# Mutating a minibinder against an Imm26 family immunity protein

The target is an Imm26 family immunity protein from Brevundimonas.

Target sequence: MGRTRWVEGAILEVPLGGGRFSYAQALSDPLIGFYEGCFSEVQPVETISDRQFKFRVWVHHDAFKRWRRIGNAPVPPQANDQWFYIQDALTKSVELYQHGTGHRRPVDADLGRFEAAAVWDPEQIEERLVDEGIGQTNRHAAAMLDRAQRELIQRP

Starting binder: QHPKVYDFGSPDGSISMHYFVAKHIYREREELIEYLEAYLKEVPLSEEDRRFLEEVIELLKRGDEEGADRRMLEQYRRFKERKR

Co-folded model of the target and the binder:
């Protein structure tokens, strides 16, 4: 079995079932941005590549096997500028971690503003996109943020 | 000085995904080994997950990074089969 190659800038087609699709762009490994929009038919790269990202999270490389690459586009400026809630495994304290640079800083205010530092399975992403597409909170996203937020509230 | 040990999340708790993230954060092989050893010592793990990390650490110590990556992918595949 060969190693899946990450292709920065790749535009990926995410099937959601029922003939519906969402789209994503591979950013700096392993960050993927998921575009706003859910479509009832396949779309060309040109329609997709200038849309806004709804969210950006770390995704397992299996995404490149599961999702069809339909082309490439330039990665937008600052698209890789993503902060995550990250939790110390021993102390349980939570801080912010910057993708790519590894910079860290304390959580200030505005809880719930960032994603949890987690790696998503492509199937879990599909579940999230379906949930959020019908206005529902995804159970995985909620559970991970709730853990981080509980630690922040409980710490004097 | 101890390496800081993080609880990198996975929506369903896959240990192979933890290795995947740790590898992107700890780019030097020796740093990654030190981190994984600290994680193995500090975090409660199932026997399966413990064996997985021990095997990966041994492969990394031998300089077999490709073997470690293949073992990680194998573990991920097994994890997905259990989730069905």
């Amino acid at each position: 079995m060969g190693r899946t190659r990450w292709v920065e800038g790749a535009i990926l087609e995410v099937p959601l079932g029922g003939g519906r699709f969402s789209y994503a762009q591979a950013l700096s490994d392993p960050l993927i941005g998921f575009y706003e929009g859910c479509f009832s038919e396949v779309q060309p790269v040109e329609t997709i590549s200038d849309r806004q990202f709804k969210f950006r999270v770390w995704v397992h490389h299996d995404a490149f096997k599961r999702w069809r690459r339909i082309g490439n586009a330039p990665v937008p400026p600052q698209a890789n500028d993503q902060w995550f809630y990250i939790q110390d495994a021993l102390t349980k304290s939570v801080e912010l971690y910057q993708h790519g640079t590894g910079h860290r800083r304390p959580v200030d205010a505005d809880l719930g503003r960032f994603e949890a530092a987690a790696v998503w399975d492509p199937e879990q992403i599909e579940e999230r996109l379906v949930d959020e597409g019908i206005g529902q909170t995804n159970r995985h996203a909620a559970a991970m943020l709730d853990r981080a937020q509980r630690e922040l509230i409980q710490r004097p | 000085q101890h390496p800081k040990v993080y609880d990198f999340g996975s929506p369903d708790g896959s240990i192979s995904m933890h290795y995947f993230v740790a590898k992107h954060i700890y780019r030097e092989r020796e740093e990654l080994i030190e981190y994984l050893e600290a994680y193995l010592k500090e975090v409660p793990l199932s026997e399966e997950d413990r064996r997985f990390l021990e095997e990966v650490i041994e492969l990394l110590k031998r300089g077999d990074e490709e073997g470690a990556d293949r073992r990680m992918l194998e573990q991920y595949r097994r994890f997905k089969e259990r989730k069905r």

All structures and effects described here are computed predictions, and none has been checked at the bench.

## K80D

Lys80, in the binder's fourth helix, forms salt bridges with the target's Asp62 and Glu123. Changing it to aspartate is expected to hurt, and the starting design remains the template. The mutant cannot be placed reliably on the target, probably because a carboxylate now faces the acidic patch that the lysine complemented.

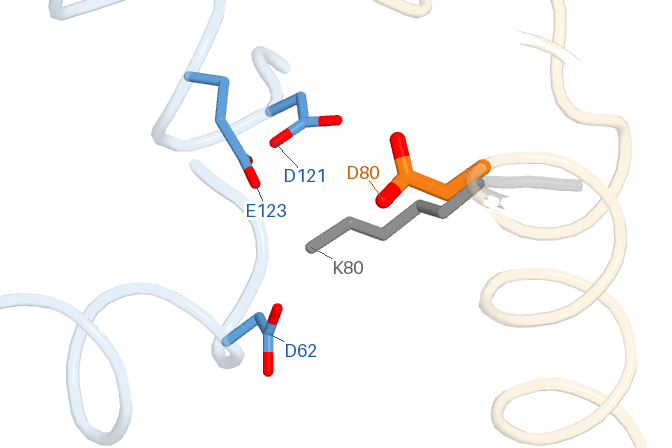
K80D overlaid on the template's pose, with the old side chain gray, the new one orange, and target residues Asp62, Asp121 and Glu123 blue. Here and below, any dashes link polar atoms that lie close in one sampled model; a bond that most other predictions lack is treated as absent in the text.

## F20R

Phe20, in the binder's first helix, rests against the target's Pro30, His61 and Val119. Arginine here should make little difference and is not kept. It forms a salt bridge to target Asp29 and a hydrogen bond to His61, which may repay the lost aromatic packing.

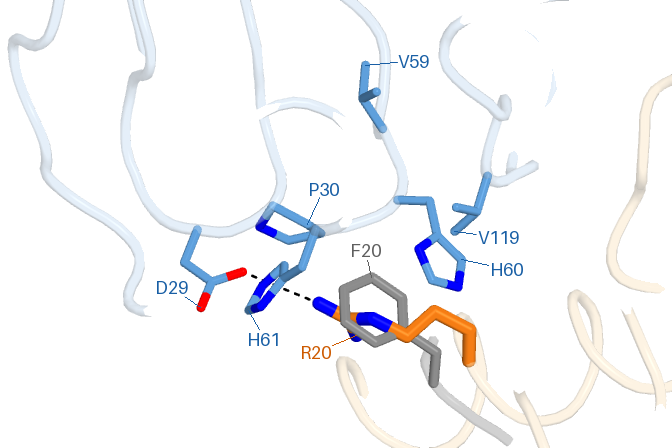
F20R with target residues Asp29, Pro30, His61 and Val119.

## E66A

Glu66, in the binder's fourth helix, has no lasting contact with the target. The alanine mutant is predicted to be neutral, so the template stands. Alanine makes no steady contact either, as one would expect of a position outside the interface.

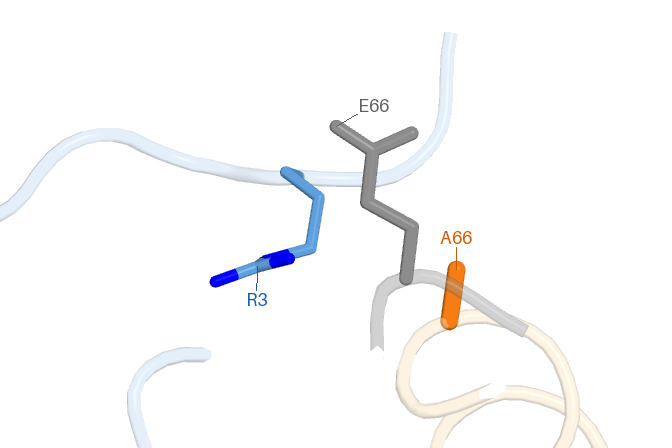
E66A with the target's Arg3.

## Y6W

Tyr6, in the binder's N-terminal loop, lies against the target's Ile86, Gln87, Asp88 and Arg104, and hydrogen-bonds to that arginine. Tryptophan is expected neither to help nor to hurt, and tyrosine stays. The larger ring also reaches target Glu95, but the hydrogen bond goes, as does binder Lys4's salt bridge to Glu95. Gains and losses may simply cancel.

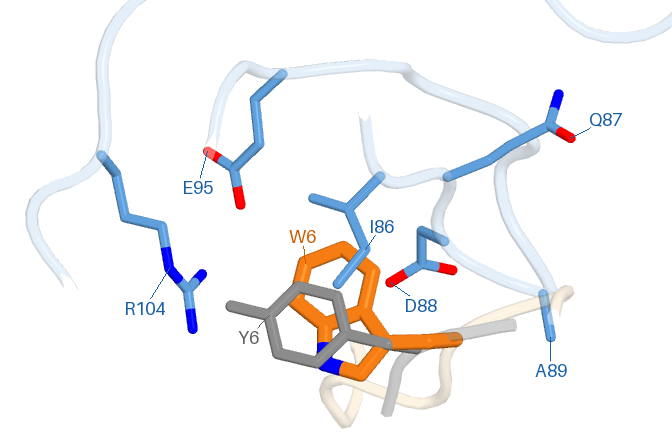
Y6W with target residues Ile86, Gln87, Asp88, Glu95 and Arg104.

## Y6Q

Glutamine now replaces the same tyrosine, removing the ring from the target's Ile86–Asp88 strand and Arg104. Again the predicted effect is negligible, and the template is unchanged. Gln6 still touches Ile86 and both packs against and hydrogen-bonds to Arg104, so an aromatic ring seems dispensable.

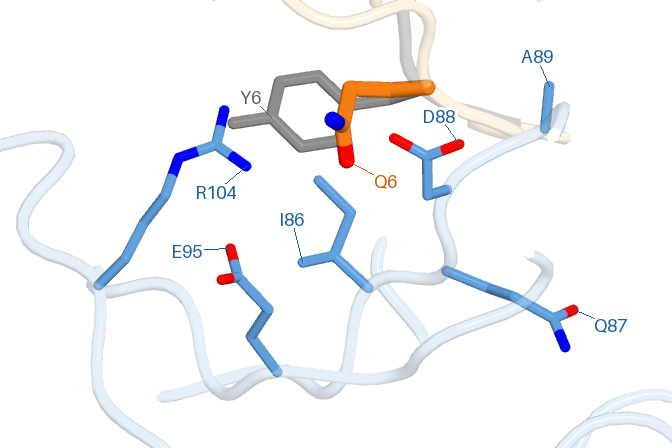
Y6Q with target residues Ile86, Gln87, Asp88 and Arg104.

## R27Q

Arg27, in the loop after the binder's first helix, hydrogen-bonds to the backbone of target Gly100. With glutamine, no real change is expected, and the mutation is dropped. The shorter side chain finds no steady partner, which suggests that the original bond contributes little.

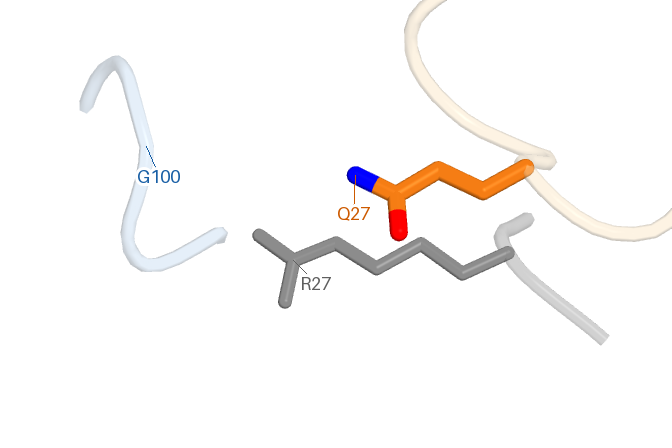
R27Q with the target's Gly100.

## L73E

Leu73, in the binder's fourth helix, only grazes the target's His60. Mutation to glutamate is expected to help, and this mutant becomes the template.

Glu73 has no stable target contact of its own. Elsewhere, binder Asp7 gains a salt bridge to target Arg147 and binder Phe20 meets target His60, while the binder's Arg27 and Lys80 lose their links to target Gly100 and Asp62, respectively. The benefit may be indirect, but these shifts do not clearly explain it.

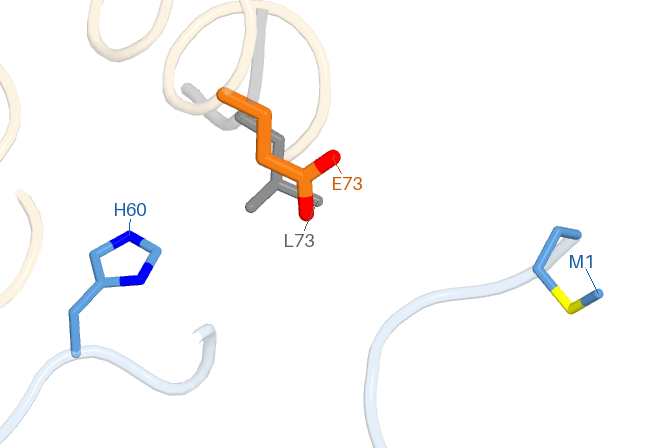
L73E with target residues Met1 and His60.

## E42W

Glu42, in the binder's second helix, leans on the target's Leu90. Tryptophan should leave things much as they are and is not adopted. It meets the same leucine and nothing more, so the extra bulk apparently finds no further surface to cover.

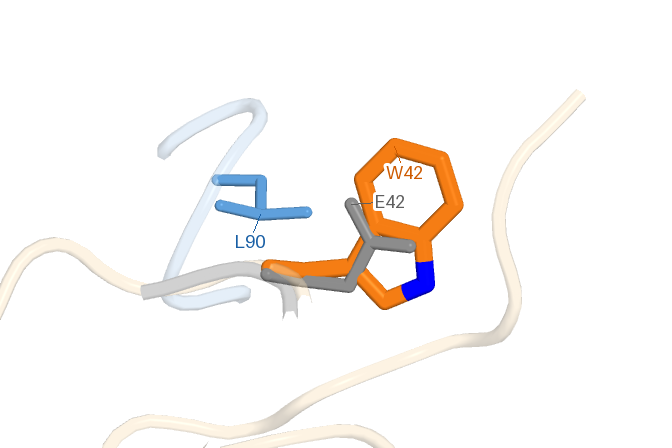
E42W with the target's Leu90.

## Y6K

In this template, binder Tyr6 packs against the target's Ile86, Gln87 and Arg104 and hydrogen-bonds to Glu95 and Arg104. The lysine mutant is predicted to do about equally well and is set aside. Lys6 holds no steady contact at all. Taken with tryptophan and glutamine, this suggests that the side chain here matters less than its many contacts imply.

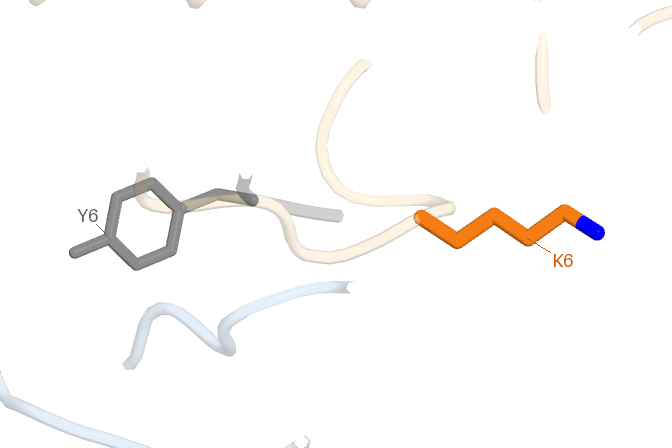
Y6K with the template overlaid on the mutant's pose and no target residue near enough to draw.

## K83R

Lys83, at the end of the binder's fourth helix, just brushes the target's Gln124. The model expects arginine to help, and it joins L73E in the template.

Arg83 forms a salt bridge with target Asp121, presumably because its long, broad guanidinium reaches a carboxylate that lysine missed. Nearby, the binder's Lys80 regains its bridge to target Asp62 and Tyr76 packs against that aspartate, although binder Asp7 loses its bridge to target Arg147.

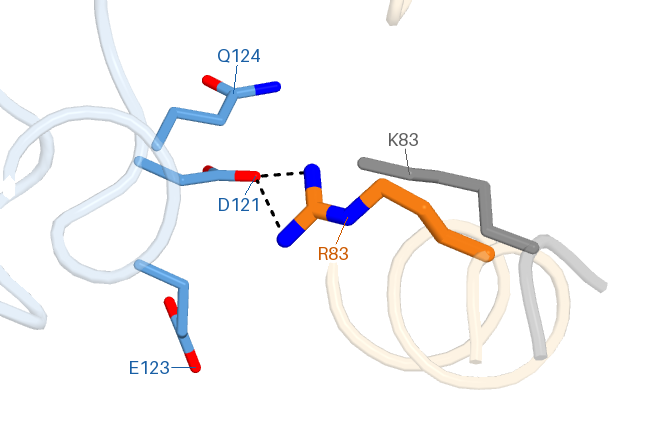
K83R with target residues Asp121, Glu123 and Gln124.

## D7Y

Asp7, in the binder's N-terminal loop, makes a main-chain hydrogen bond with target Gln87 and rests on Ala89. Tyrosine is expected to hurt and is rejected. Tyr7 only skims Gln87, with both earlier contacts gone. The mutation may unsettle the loop, and it also removes a negative charge that can reach target Arg147.

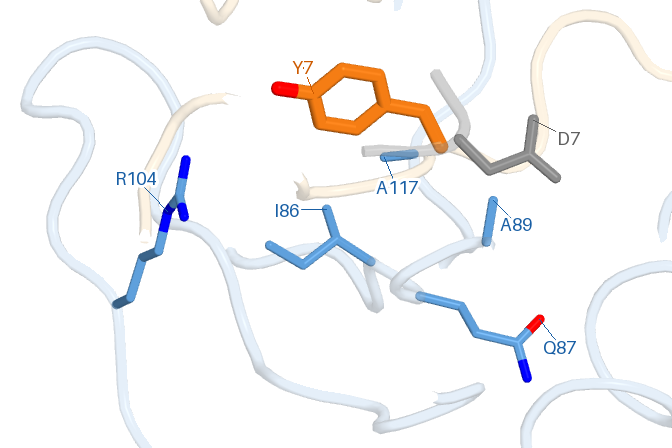
D7Y with target residues Ile86, Gln87, Ala89 and Arg104.

## E42M

Methionine is next at binder position 42, where glutamate touches the target's Leu90. The prediction hardly moves, so glutamate stays. Met42 packs on the same leucine, and its more hydrophobic side chain seems to buy nothing.

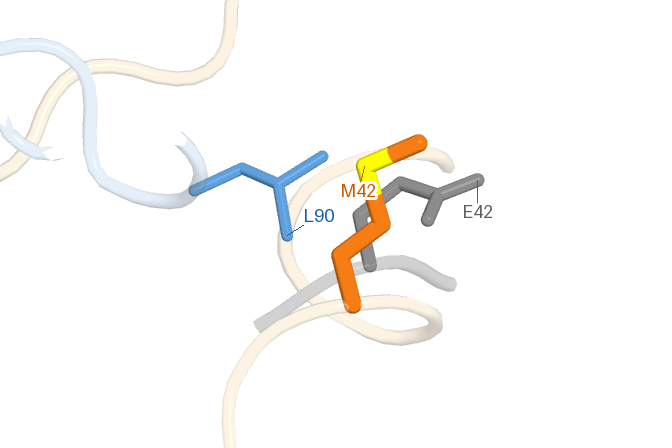
E42M with the target's Leu90.

## R84M

Arg84, the binder's C-terminal residue, has no regular partner on the target. Replacing it with methionine is expected to be neutral, leaving the template as it is. Met84 is equally unengaged, so a positive charge probably counts for little at this tip.

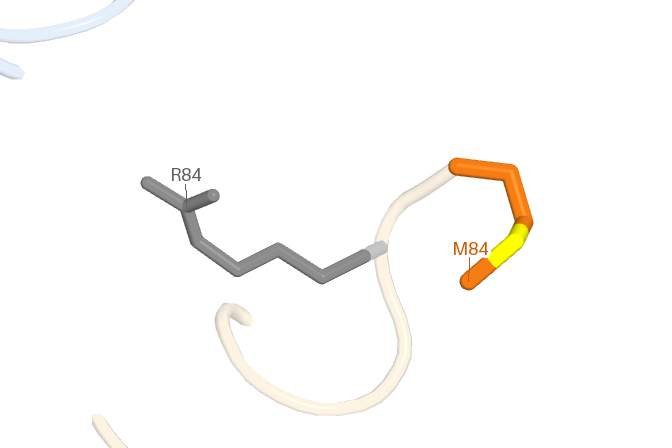
R84M with the template overlaid on the mutant's pose and no target residue within drawing range.

## E42V

This mutation puts a short, branched valine in place of binder Glu42, against target Leu90. No appreciable effect is predicted, and it is not carried forward. Val42 keeps the contact, as every residue tried here does, so this spot appears indifferent to size and charge.

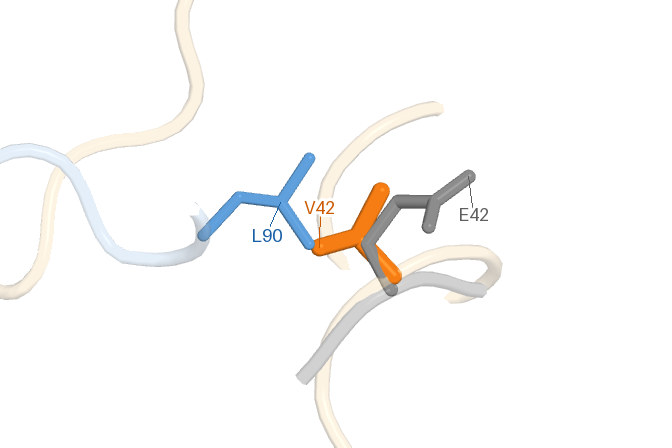
E42V with the target's Leu90.

## D7L

Leucine replaces binder Asp7, which pairs with the backbone of target Gln87 and touches Ala89. This is expected to hurt, and aspartate is retained.

Leu7 preserves the main-chain bond and packs against both residues, so lost backbone pairing cannot account for both mutants at this position. What leucine and tyrosine share is greater bulk and no charge. A small acidic residue may suit the neighborhood of target Arg147, though that salt bridge is absent from the present template.

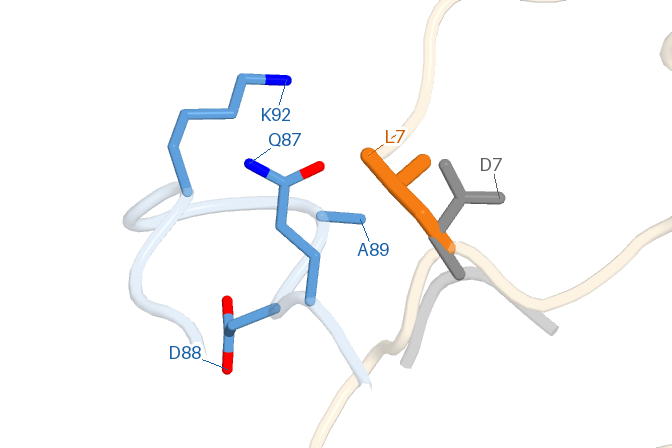
D7L with target residues Gln87, Asp88, Ala89 and Lys92.

## V5N

Val5, in the same binder loop, hydrogen-bonds backbone to backbone with target Ala89 and packs against Leu90. The asparagine mutant is expected to hurt and is discarded. Asn5 loses both interactions and merely brushes target residues Gln87 to Ala89. Valine's branched, nonpolar side chain probably suits both the leucine and the extended conformation needed for backbone pairing.

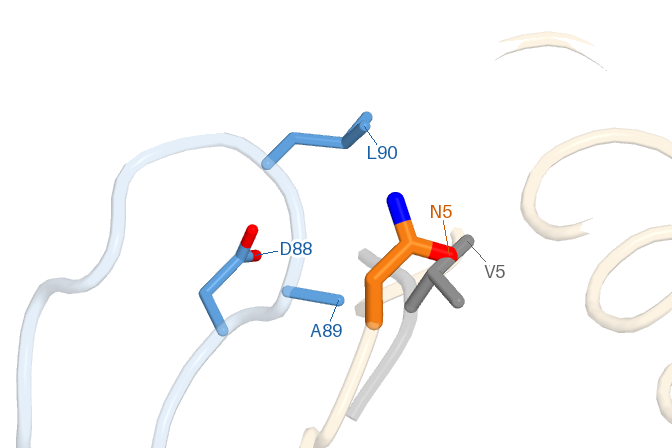
V5N with target residues Asp88, Ala89 and Leu90.

## M17G

Met17, in the binder's first helix, packs against the target's His60, Val119 and Asp121. Cutting it back to glycine is expected to help greatly, and the mutation enters the template alongside L73E and K83R.

Gly17 has only a glancing contact with Val119. Binder Tyr6 gains a hydrogen bond to target Glu95, and binder Asp7 recovers its bridge to target Arg147 while coming close to the like-charged Glu151. Glycine usually destabilizes a helix, so the gain is surprising. Methionine may have crowded the interface, though the contacts alone do not establish that.

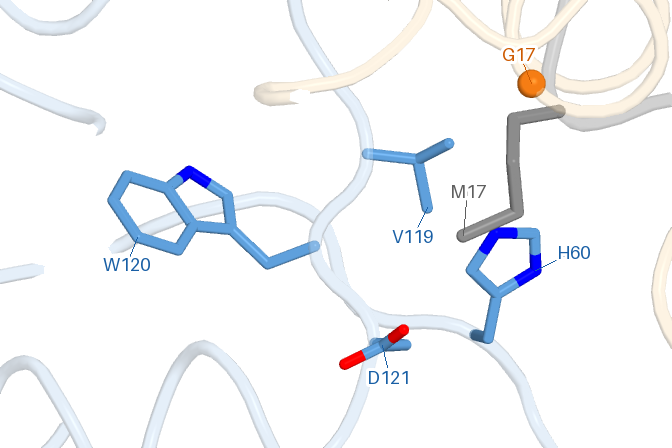
M17G with target residues His60, Val119, Trp120 and Asp121.

## P11W

Pro11, in the binder's N-terminal loop, nestles among the target's Trp120, Gln124, His140 and Met144. With tryptophan, the mutant is expected to be hurt badly, so proline stays. Trp11 leaves that pocket to lie on target Ala143 and Arg147, and the binder's Val5, Tyr6 and Asp7 each lose a contact. The pocket is probably too small for an indole, and the loop may also miss proline's rigidity.

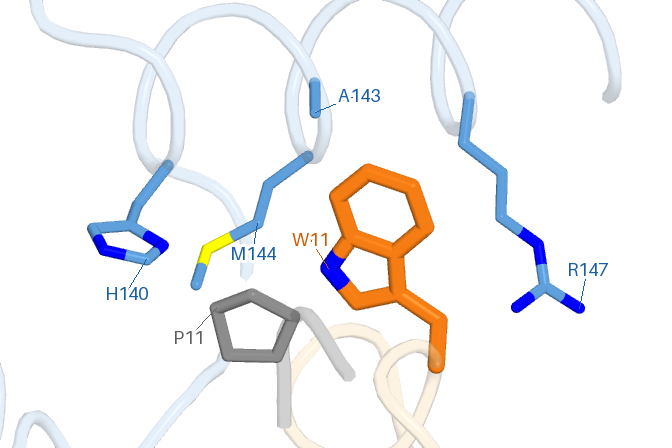
P11W with the template overlaid on the mutant's pose, showing target residues His140, Ala143, Met144 and Arg147.

## I25N

Ile25, in the binder's first helix, packs against the target's Tyr97. Asparagine is expected to hurt severely and is not kept. Asn25 still touches the tyrosine, but binder Gly9 loses its main-chain bond to target Ala117. A polar amide is likely a poor substitute for isoleucine against an aromatic ring, and the disturbance seems to reach the loop.

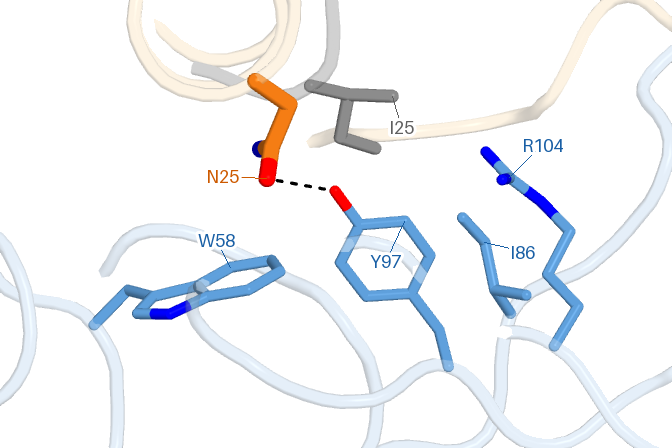
I25N with target residues Trp58, Ile86, Tyr97 and Arg104.

## What this target wants from a binder

The best design carries M17G, L73E and K83R. It is predicted to be far better than the start, with a confidently modelled interface.

Final binder: QHPKVYDFGSPDGSISGHYFVAKHIYREREELIEYLEAYLKEVPLSEEDRRFLEEVIELLKRGDEEGADRRMEEQYRRFKERRR

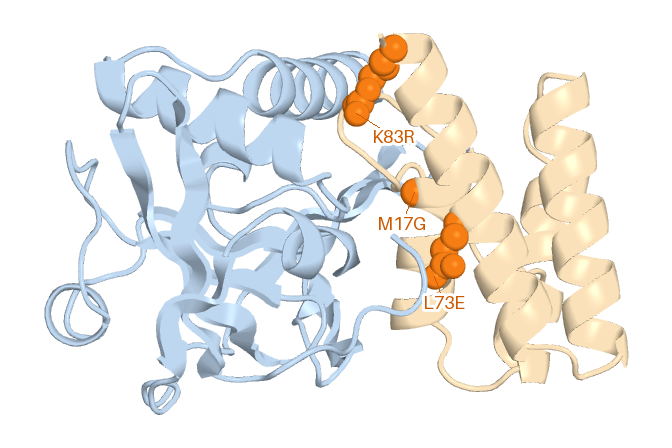
The final complex, with the target pale blue, the binder pale orange and the mutated side chains as orange spheres.

The predictions favor an N-terminal loop that pairs backbone to backbone with the target: binder Val5 with Ala89, Asp7 with Gln87, and Gly9 with Ala117 and Val119. They prefer nonpolar valine at binder position 5, aspartate at 7 near target Arg147, and compact proline at 11 in the pocket by target Trp120 and Met144.

In the binder's first helix, they favor glycine over methionine at 17 and hydrophobic isoleucine at 25 against target Tyr97. Binder Phe20 and Val21 cover target Val119, although arginine is tolerated at 20 and position 21 is untested.

In the fourth helix, positive charge is favored opposite the target's Asp62, Asp121 and Glu123, supplied by binder Lys80 and Arg83. Glutamate is preferred to leucine at 73, for unclear reasons. Binder positions 6, 27, 42, 66 and 84 accept the mutations tried with little predicted effect.

The changes to avoid, on these predictions, are an acid at 80, bulky uncharged residues at 7, polar asparagine at 5 and, above all, a large ring at 11 or asparagine at 25.